Interviewer: The target is cytochrome c oxidase assembly factor 6 from Saccharomycetaceae: MGLFSFDGGKKESQPPNTRSQRKLCWESRDAFFQCLDKADILDAMDPKNSKSIKSHCKVENEKFEENCAHSWIKYFKEKRVIDFKREQTIKRIEQEAKQRERNQ

The starting binder is: ERERQRERKRERERRAREFFREQRELARILFGSPGKILQDIKKEYKESSSEESKEDALDLAGDALEDIKENIEQFIQNILKFLKNQKEEALAQQ

Backbone model:
Amino acid sequence: MGLFSFDGGKKESQPPNTRSQRKLCWESRDAFFQCLDKADILDAMDPKNSKSIKSHCKVENEKFEENCAHSWIKYFKEKRVIDFKREQTIKRIEQEAKQRERNQ
Amino acid sequence: ERERQRERKRERERRAREFFREQRELARILFGSPGKILQDIKKEYKESSSEESKEDALDLAGDALEDIKENIEQFIQNILKFLKNQKEEALAQQ
């Protein structure tokens, strides 16, 4: 069980439960995702990326996991993938519209 | 002439099937993960021993709900934009 659960899992880390801890969580999230961007990693939950994350973003990942409750960590990682795929969808819709205009 | 029009229609239909297949995959992520997160927050609220921890759990739920709302709105807008483009393309090809 790798999740920091609100039900008091076995991990010693405590979840953030104050406004300043949430701010620290969000800052740590941003630093981790910026590191992922530089390493060209999209899906931080894909096991195929585990070694690359450990070799390029170990410090950022450790701070992110330390400063955020595990439910937030999972949510932010999934949101990153959703946001990227949604942006790709928008780009494809726009590219198809532009091609249609040129062919008319 | 008629055959070209039928082929353009089949191509529009193929692209629509691909688009909605992709949107179904996004919907699985969009609707599956937030439900679990809200369940985890609800559990933290029930088990919290302090007023501060309960207040933080409620703030977290509010942030998650707002993000879910934004994601759903964008998901719907992309579908509407795609359908508008499909309708315009069909009219232009007639």

Designer: All structures and outcomes here are computed predictions, with no binding measurements behind them.

Interviewer: What happens with isoleucine in place of the binder's Phe19, which rests on target Thr89?

Designer: The modelled interface holds steady, so the starting binder remains our reference for comparison. Isoleucine only grazes target Thr89 and Arg92, suggesting the ring is dispensable.

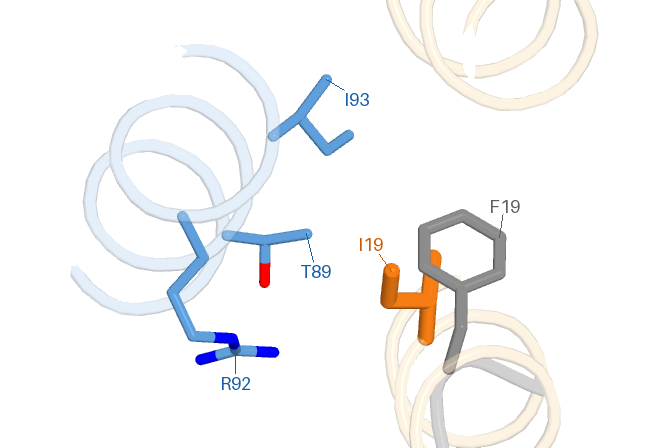
Isoleucine in place of Phe19, with the old side chain gray, the new one orange, and target Thr89, Arg92 and Ile93 blue. Dashes in these pictures mark polar contacts in a single prediction; some don't hold up in repeat predictions, and the text doesn't count them.

Interviewer: And valine in place of Ile41, with lysine in place of Glu47? Neither original residue touches the target consistently.

Designer: There is no real change, and the reference stays. Neither new side chain finds a lasting partner, which probably explains it.

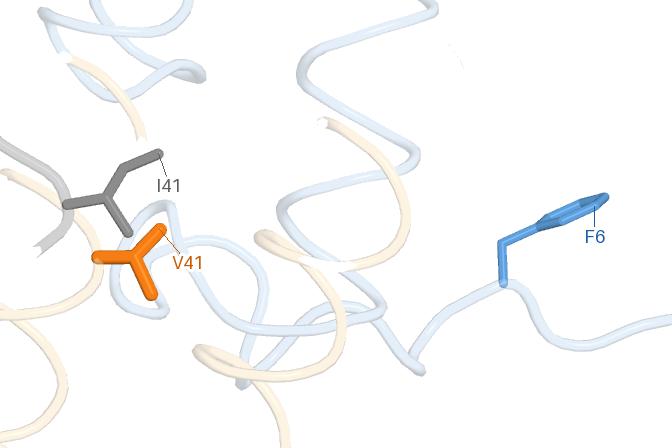
Valine in place of Ile41, with target Phe6.

Interviewer: Take tyrosine in place of Arg15 and glutamate in place of Asp67. Arg15 brushes target Glu96, while Asp67 lies against target Tyr75 and hydrogen-bonds to it.

Designer: The modelled interface is much the same, and neither is kept. Both make only glancing contacts, Tyr15 around target Ile93 and Glu67 around target Trp72 and Tyr75. The original hydrogen bond appears unnecessary in this design.

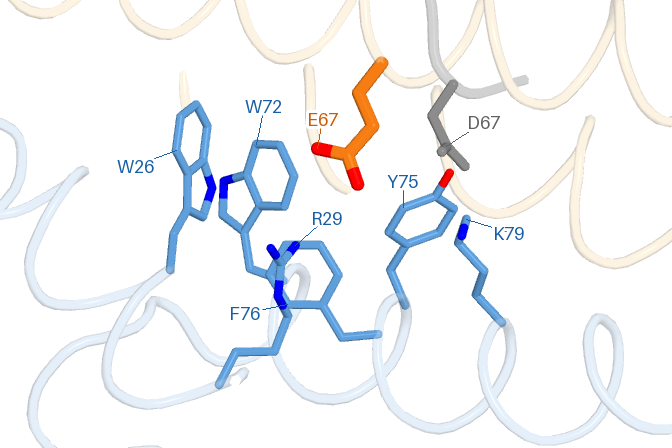
Glutamate in place of Asp67, with target Trp26, Arg29, Trp72 and Tyr75.

Interviewer: What about phenylalanine in place of Leu30 and tyrosine in place of Ile37? Leu30 just reaches target Ile82, and Ile37 sits against target Tyr75.

Designer: This design comes out level with the reference, which stands. The binder shifts, with Tyr37 still on target Tyr75 and Phe30 lacking a steady contact. Together, the larger rings seem to add little.

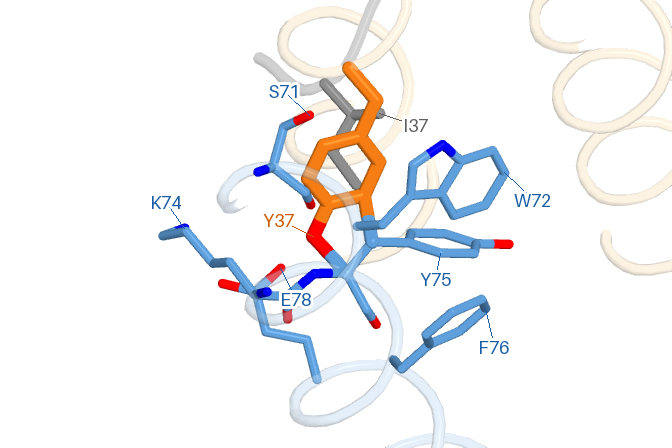
Tyrosine in place of Ile37, with target Ser71, Trp72 and Tyr75.

Interviewer: Consider glutamate in place of Leu60, which leans on target Trp72, and aspartate in place of Asn71, which hydrogen-bonds to target Arg86.

Designer: The modelled interface improves greatly, making this the reference. Glu60 hydrogen-bonds to target Asn17 and Trp72 and lies along target Arg22. Asp71 forms a hydrogen bond to target Tyr75 and a salt bridge to target Lys79. Carboxylates plausibly suit these hydrogen-bond donors and positive charges, though this design cannot divide the credit between them.

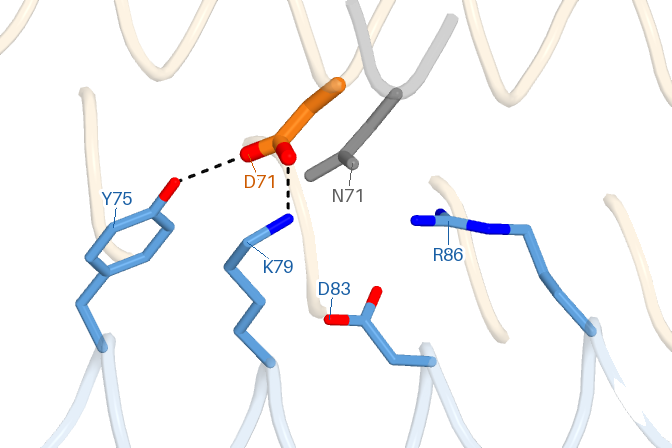
Aspartate in place of Asn71, with target Tyr75, Lys79, Asp83 and Arg86.

Interviewer: How about glutamine in place of Glu22 and serine in place of Asp59? Both acids form salt bridges, Glu22 with target Arg92, and Asp59 with target Arg19 and Arg22.

Designer: The modelled interface deteriorates sharply, and both are dropped. The binder repositions, with Gln22 hydrogen-bonding to target Thr89 and Ser59 to target Arg19. Neutral hydrogen bonds probably substitute poorly for the charge pairs, but either replacement could be responsible.

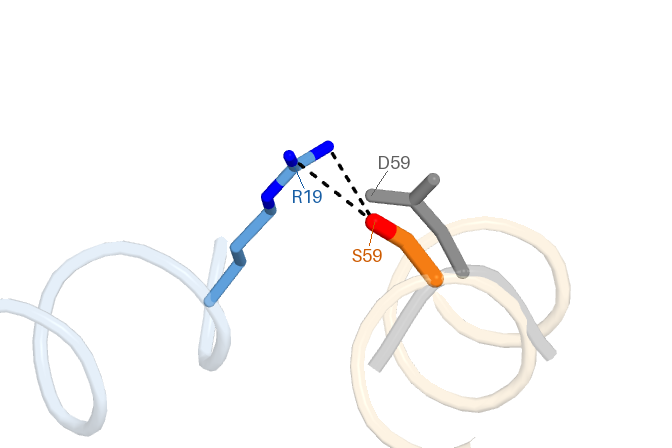
Serine in place of Asp59, with target Arg19 and the old binder overlaid on the new pose.

Interviewer: And arginine in place of Leu30, which now nestles against target Ile82?

Designer: Here the modelled interface deteriorates, so leucine stays. Arginine keeps that contact and hydrogen-bonds to target Tyr75, but brings positive charge close to target Lys79 and Arg86. Repulsion likely outweighs the gain.

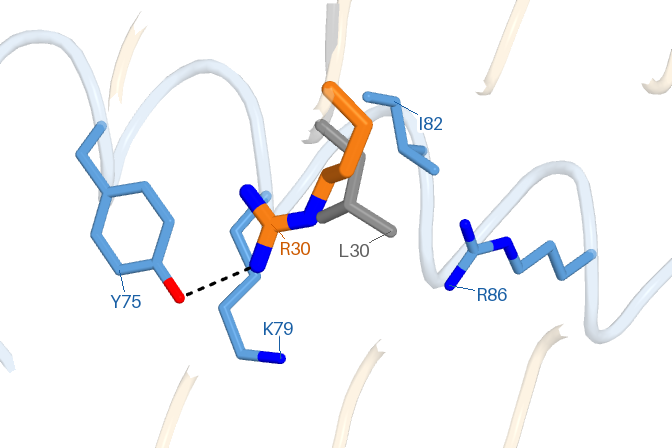
Arginine in place of Leu30, with target Tyr75, Lys79, Ile82 and Arg86.

Interviewer: What does glutamine in place of Glu60 do? The glutamate hydrogen-bonds to target Asn17 and Trp72 and touches target Arg22.

Designer: It makes the modelled interface deteriorate severely, and is discarded. Glutamine retains the Asn17 bond and the Arg22 contact but loses the bond to Trp72. Since the shapes are so similar, that bond or the negative charge beside the arginine probably matters in this design.

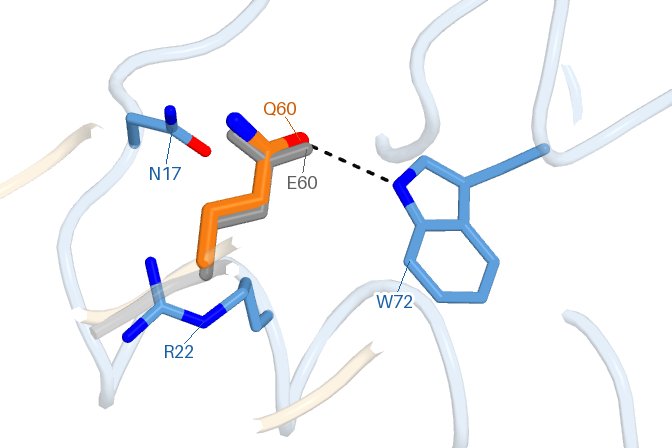
Glutamine in place of Glu60, with target Asn17, Arg22 and Trp72.

Interviewer: Suppose there is leucine in place of Pro34, which sits on target Tyr75.

Designer: The modelled interface improves, and Leu34 joins the reference. It only skims Tyr75, so its own contact doesn't explain the gain. Removing proline may let the first helix settle better: binder Leu26 now meets target Lys85, and binder Leu30 meets target Tyr75.

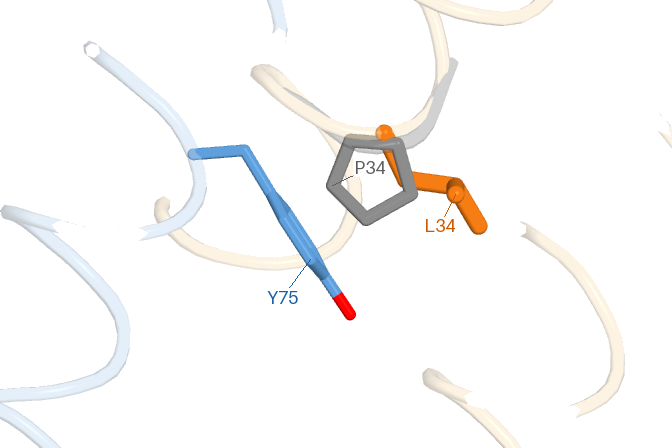
Leucine in place of Pro34, with target Tyr75.

Interviewer: On this reference, what about glutamine in place of Glu60 together with valine in place of Gln74? Glu60 still engages target Asn17, Arg22 and Trp72, and Gln74 lies against target Arg86.

Designer: The modelled interface is essentially unchanged, and neither is adopted. Val74 preserves the Arg86 contact, and this time Gln60 keeps the hydrogen bond to Trp72 while losing the one to Asn17. The Trp72 bond may therefore count for more than charge alone, although Val74 or Leu34 could be compensating.

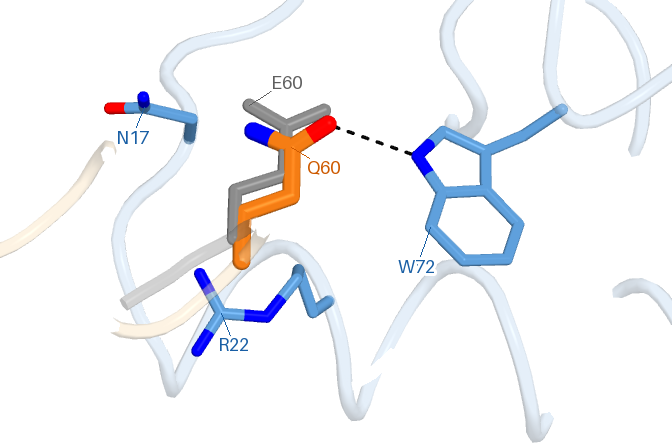
Glutamine in place of Glu60, with target Asn17, Arg22 and Trp72.

Interviewer: And glutamine in place of Leu26, which contacts target Ile82 and Lys85?

Designer: It makes little difference, so the reference holds. Glutamine stays against Ile82 but lets go of Lys85, suggesting this position tolerates a polar side chain of similar size.

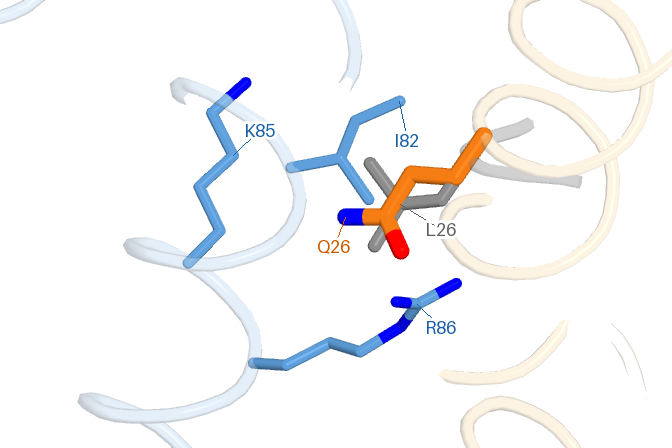
Glutamine in place of Leu26, with target Ile82, Lys85 and Arg86.

Interviewer: What of isoleucine in place of Glu60, the hydrogen-bond partner of target Asn17 and Trp72?

Designer: The modelled interface deteriorates greatly, and glutamate is retained. Isoleucine touches only Asn17, and neighbouring binder Asp59 loses its salt bridge to target Arg22. A branched hydrocarbon seems unable to satisfy this polar site.

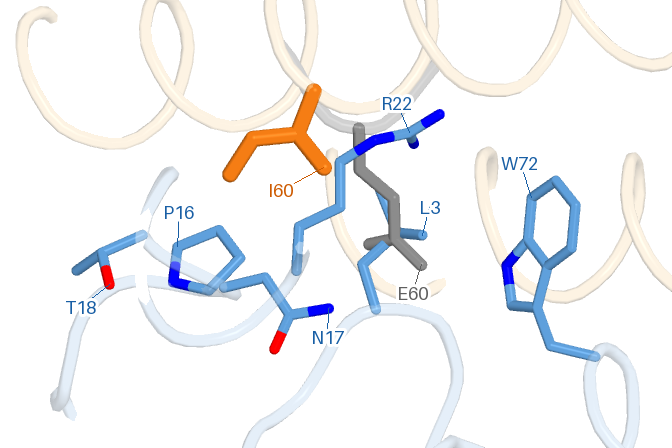
Isoleucine in place of Glu60, with target Asn17, Thr18, Arg22 and Trp72.

Interviewer: And tyrosine in place of Glu60, starting from those same contacts?

Designer: Again the modelled interface deteriorates steeply, leaving the reference as it is. Tyrosine touches target Asn17, Thr18 and Arg22 and even hydrogen-bonds to target Trp72, so that bond alone is insufficient. Its bulk may disturb the fit, since binder Leu30 loses contact with target Lys79 and Ile82. The missing charge may also contribute.

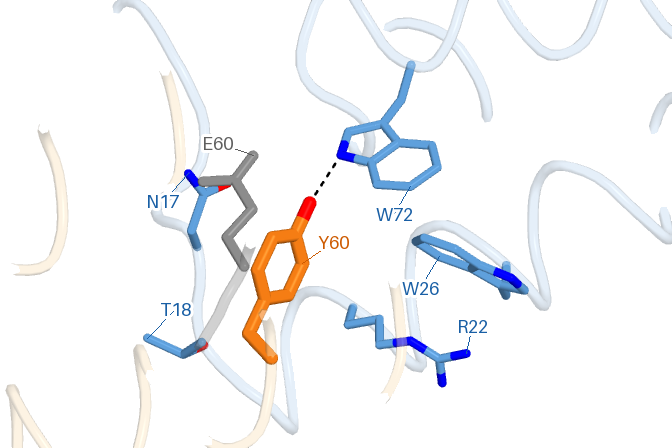
Tyrosine in place of Glu60, with target Asn17, Thr18, Arg22 and Trp72.

Interviewer: Near the binder's C-terminus, how does tyrosine fare in place of Ala92, which abuts target Arg100?

Designer: The modelled interface neither improves nor deteriorates appreciably, so alanine stays. Tyrosine also reaches target Asn103 and Gln104, hydrogen-bonding to the former. Extra contact at the target's very tip apparently adds little.

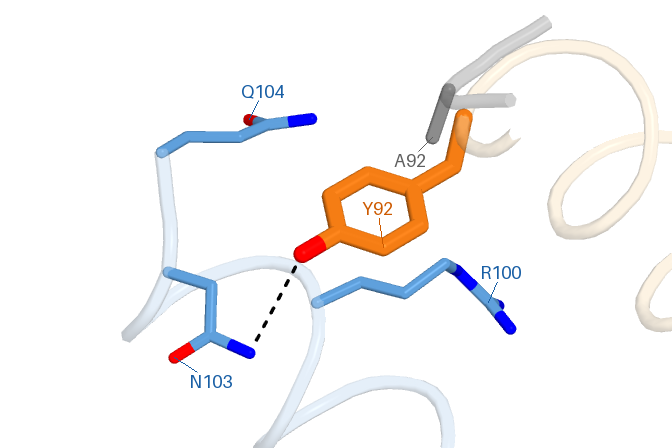
Tyrosine in place of Ala92, with target Arg100, Asn103 and Gln104.

Interviewer: Take glutamate in place of Asp59 and tyrosine in place of Asp71. Asp59 pairs with target Arg19 and Arg22; Asp71 pairs with target Lys79 and Arg86, close to the target's negative Asp83.

Designer: The result is about even, and neither carries forward. Glu59 preserves its salt bridges, while Tyr71 trades the charge pairs for contact with target Ile82. That contact and relief from repulsion by Asp83 may offset the loss.

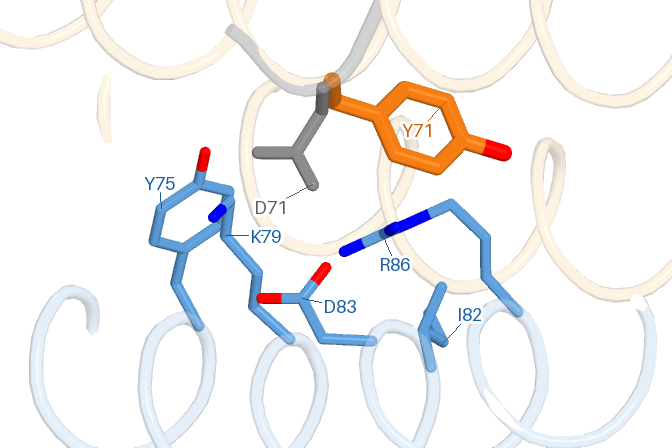
Tyrosine in place of Asp71, with target Lys79, Ile82, Asp83 and Arg86.

Interviewer: What about leucine in place of Asn78, which touches target Ile90?

Designer: With leucine the modelled interface improves, and this design becomes the reference. Leu78 settles against target Arg86 and Thr89, and binder Gln74 gains a hydrogen bond to target Lys79. A nonpolar side chain probably fits the arginine's carbon stem and the threonine's methyl group better than an amide does.

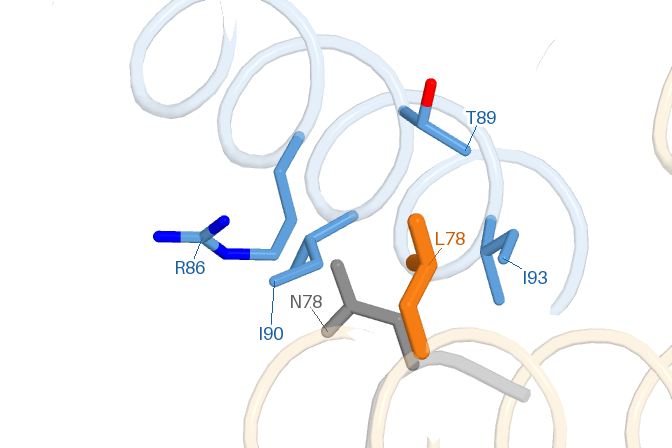
Leucine in place of Asn78, with target Arg86, Thr89, Ile90 and Ile93.

Interviewer: And methionine in place of Asp63, which forms salt bridges with target Arg19 and Arg22 and rests on target Trp26?

Designer: The modelled interface stays about level, and aspartate remains. Methionine lies against Arg22 and Trp26, so its packing may make up for the lost salt bridges.

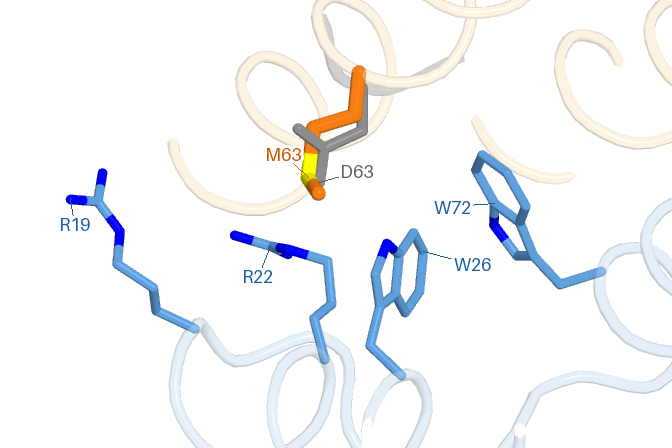
Methionine in place of Asp63, with target Arg19, Arg22 and Trp26.

Interviewer: Consider tryptophan in place of Leu34 and aspartate in place of Asn85. Leu34 now sits on target Tyr75; Asn85 touches target Ile93 and hydrogen-bonds to target Glu96 and Arg100.

Designer: No clear change results, and neither is kept. Trp34 stays on Tyr75. Asp85 gains a salt bridge to Arg100 but lies near the negative Glu96, so attraction and repulsion may cancel.

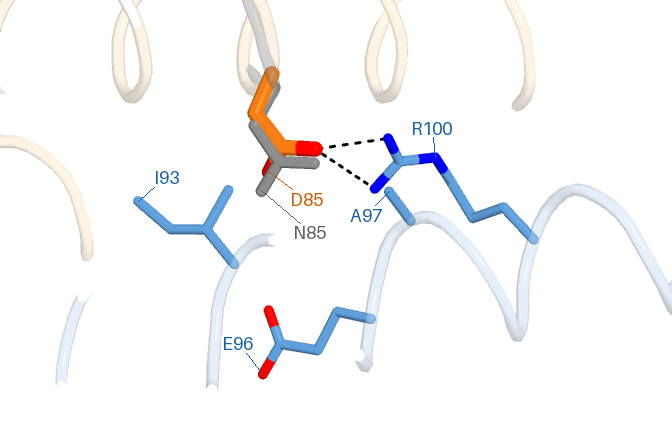
Aspartate in place of Asn85, with target Ile93, Glu96 and Arg100.

Interviewer: Which design is best overall?

Designer: The one carrying Leu34, Glu60, Asp71 and Leu78. Its modelled interface improves greatly on the start and is predicted with confidence. Its sequence is: ERERQRERKRERERRAREFFREQRELARILFGSLGKILQDIKKEYKESSSEESKEDALDEAGDALEDIKEDIEQFIQLILKFLKNQKEEALAQQ

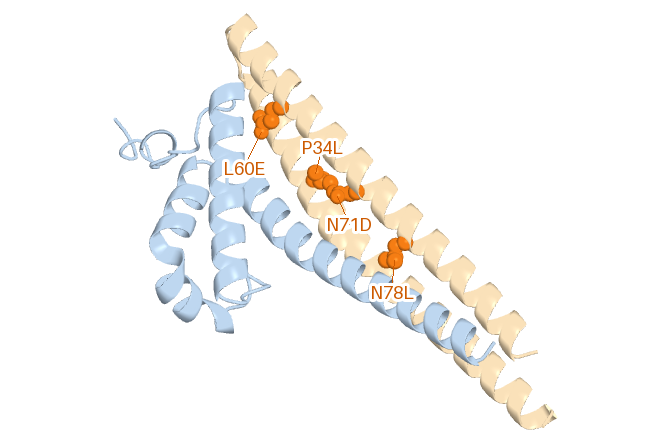
The final complex, with the target pale blue, the binder pale orange, and side chains that differ from the start as orange spheres.

Interviewer: So what does this target want from a binder?

Designer: The predictions favor two helices combining acidic side chains with nonpolar packing. On the binder's second helix, they favor glutamate at 60, hydrogen-bonded to target Asn17 and Trp72. An acid at 59 facing target Arg19 and Arg22 also looks useful, though it is never changed alone. Aspartate at 71 suits target Tyr75 and Lys79 but appears replaceable, and leucine is preferred to asparagine at 78.

On the first helix, they favor leucine over proline at 34, with nonpolar residues at 30 and 37 helping to cover the target from Ser71 to Ile82. Binder positions 19, 26, 63 and 92 look more forgiving.

They disfavor arginine at 30, removing the acids at 22 and 59 together, and isoleucine or tyrosine at 60, where even glutamine is a risk.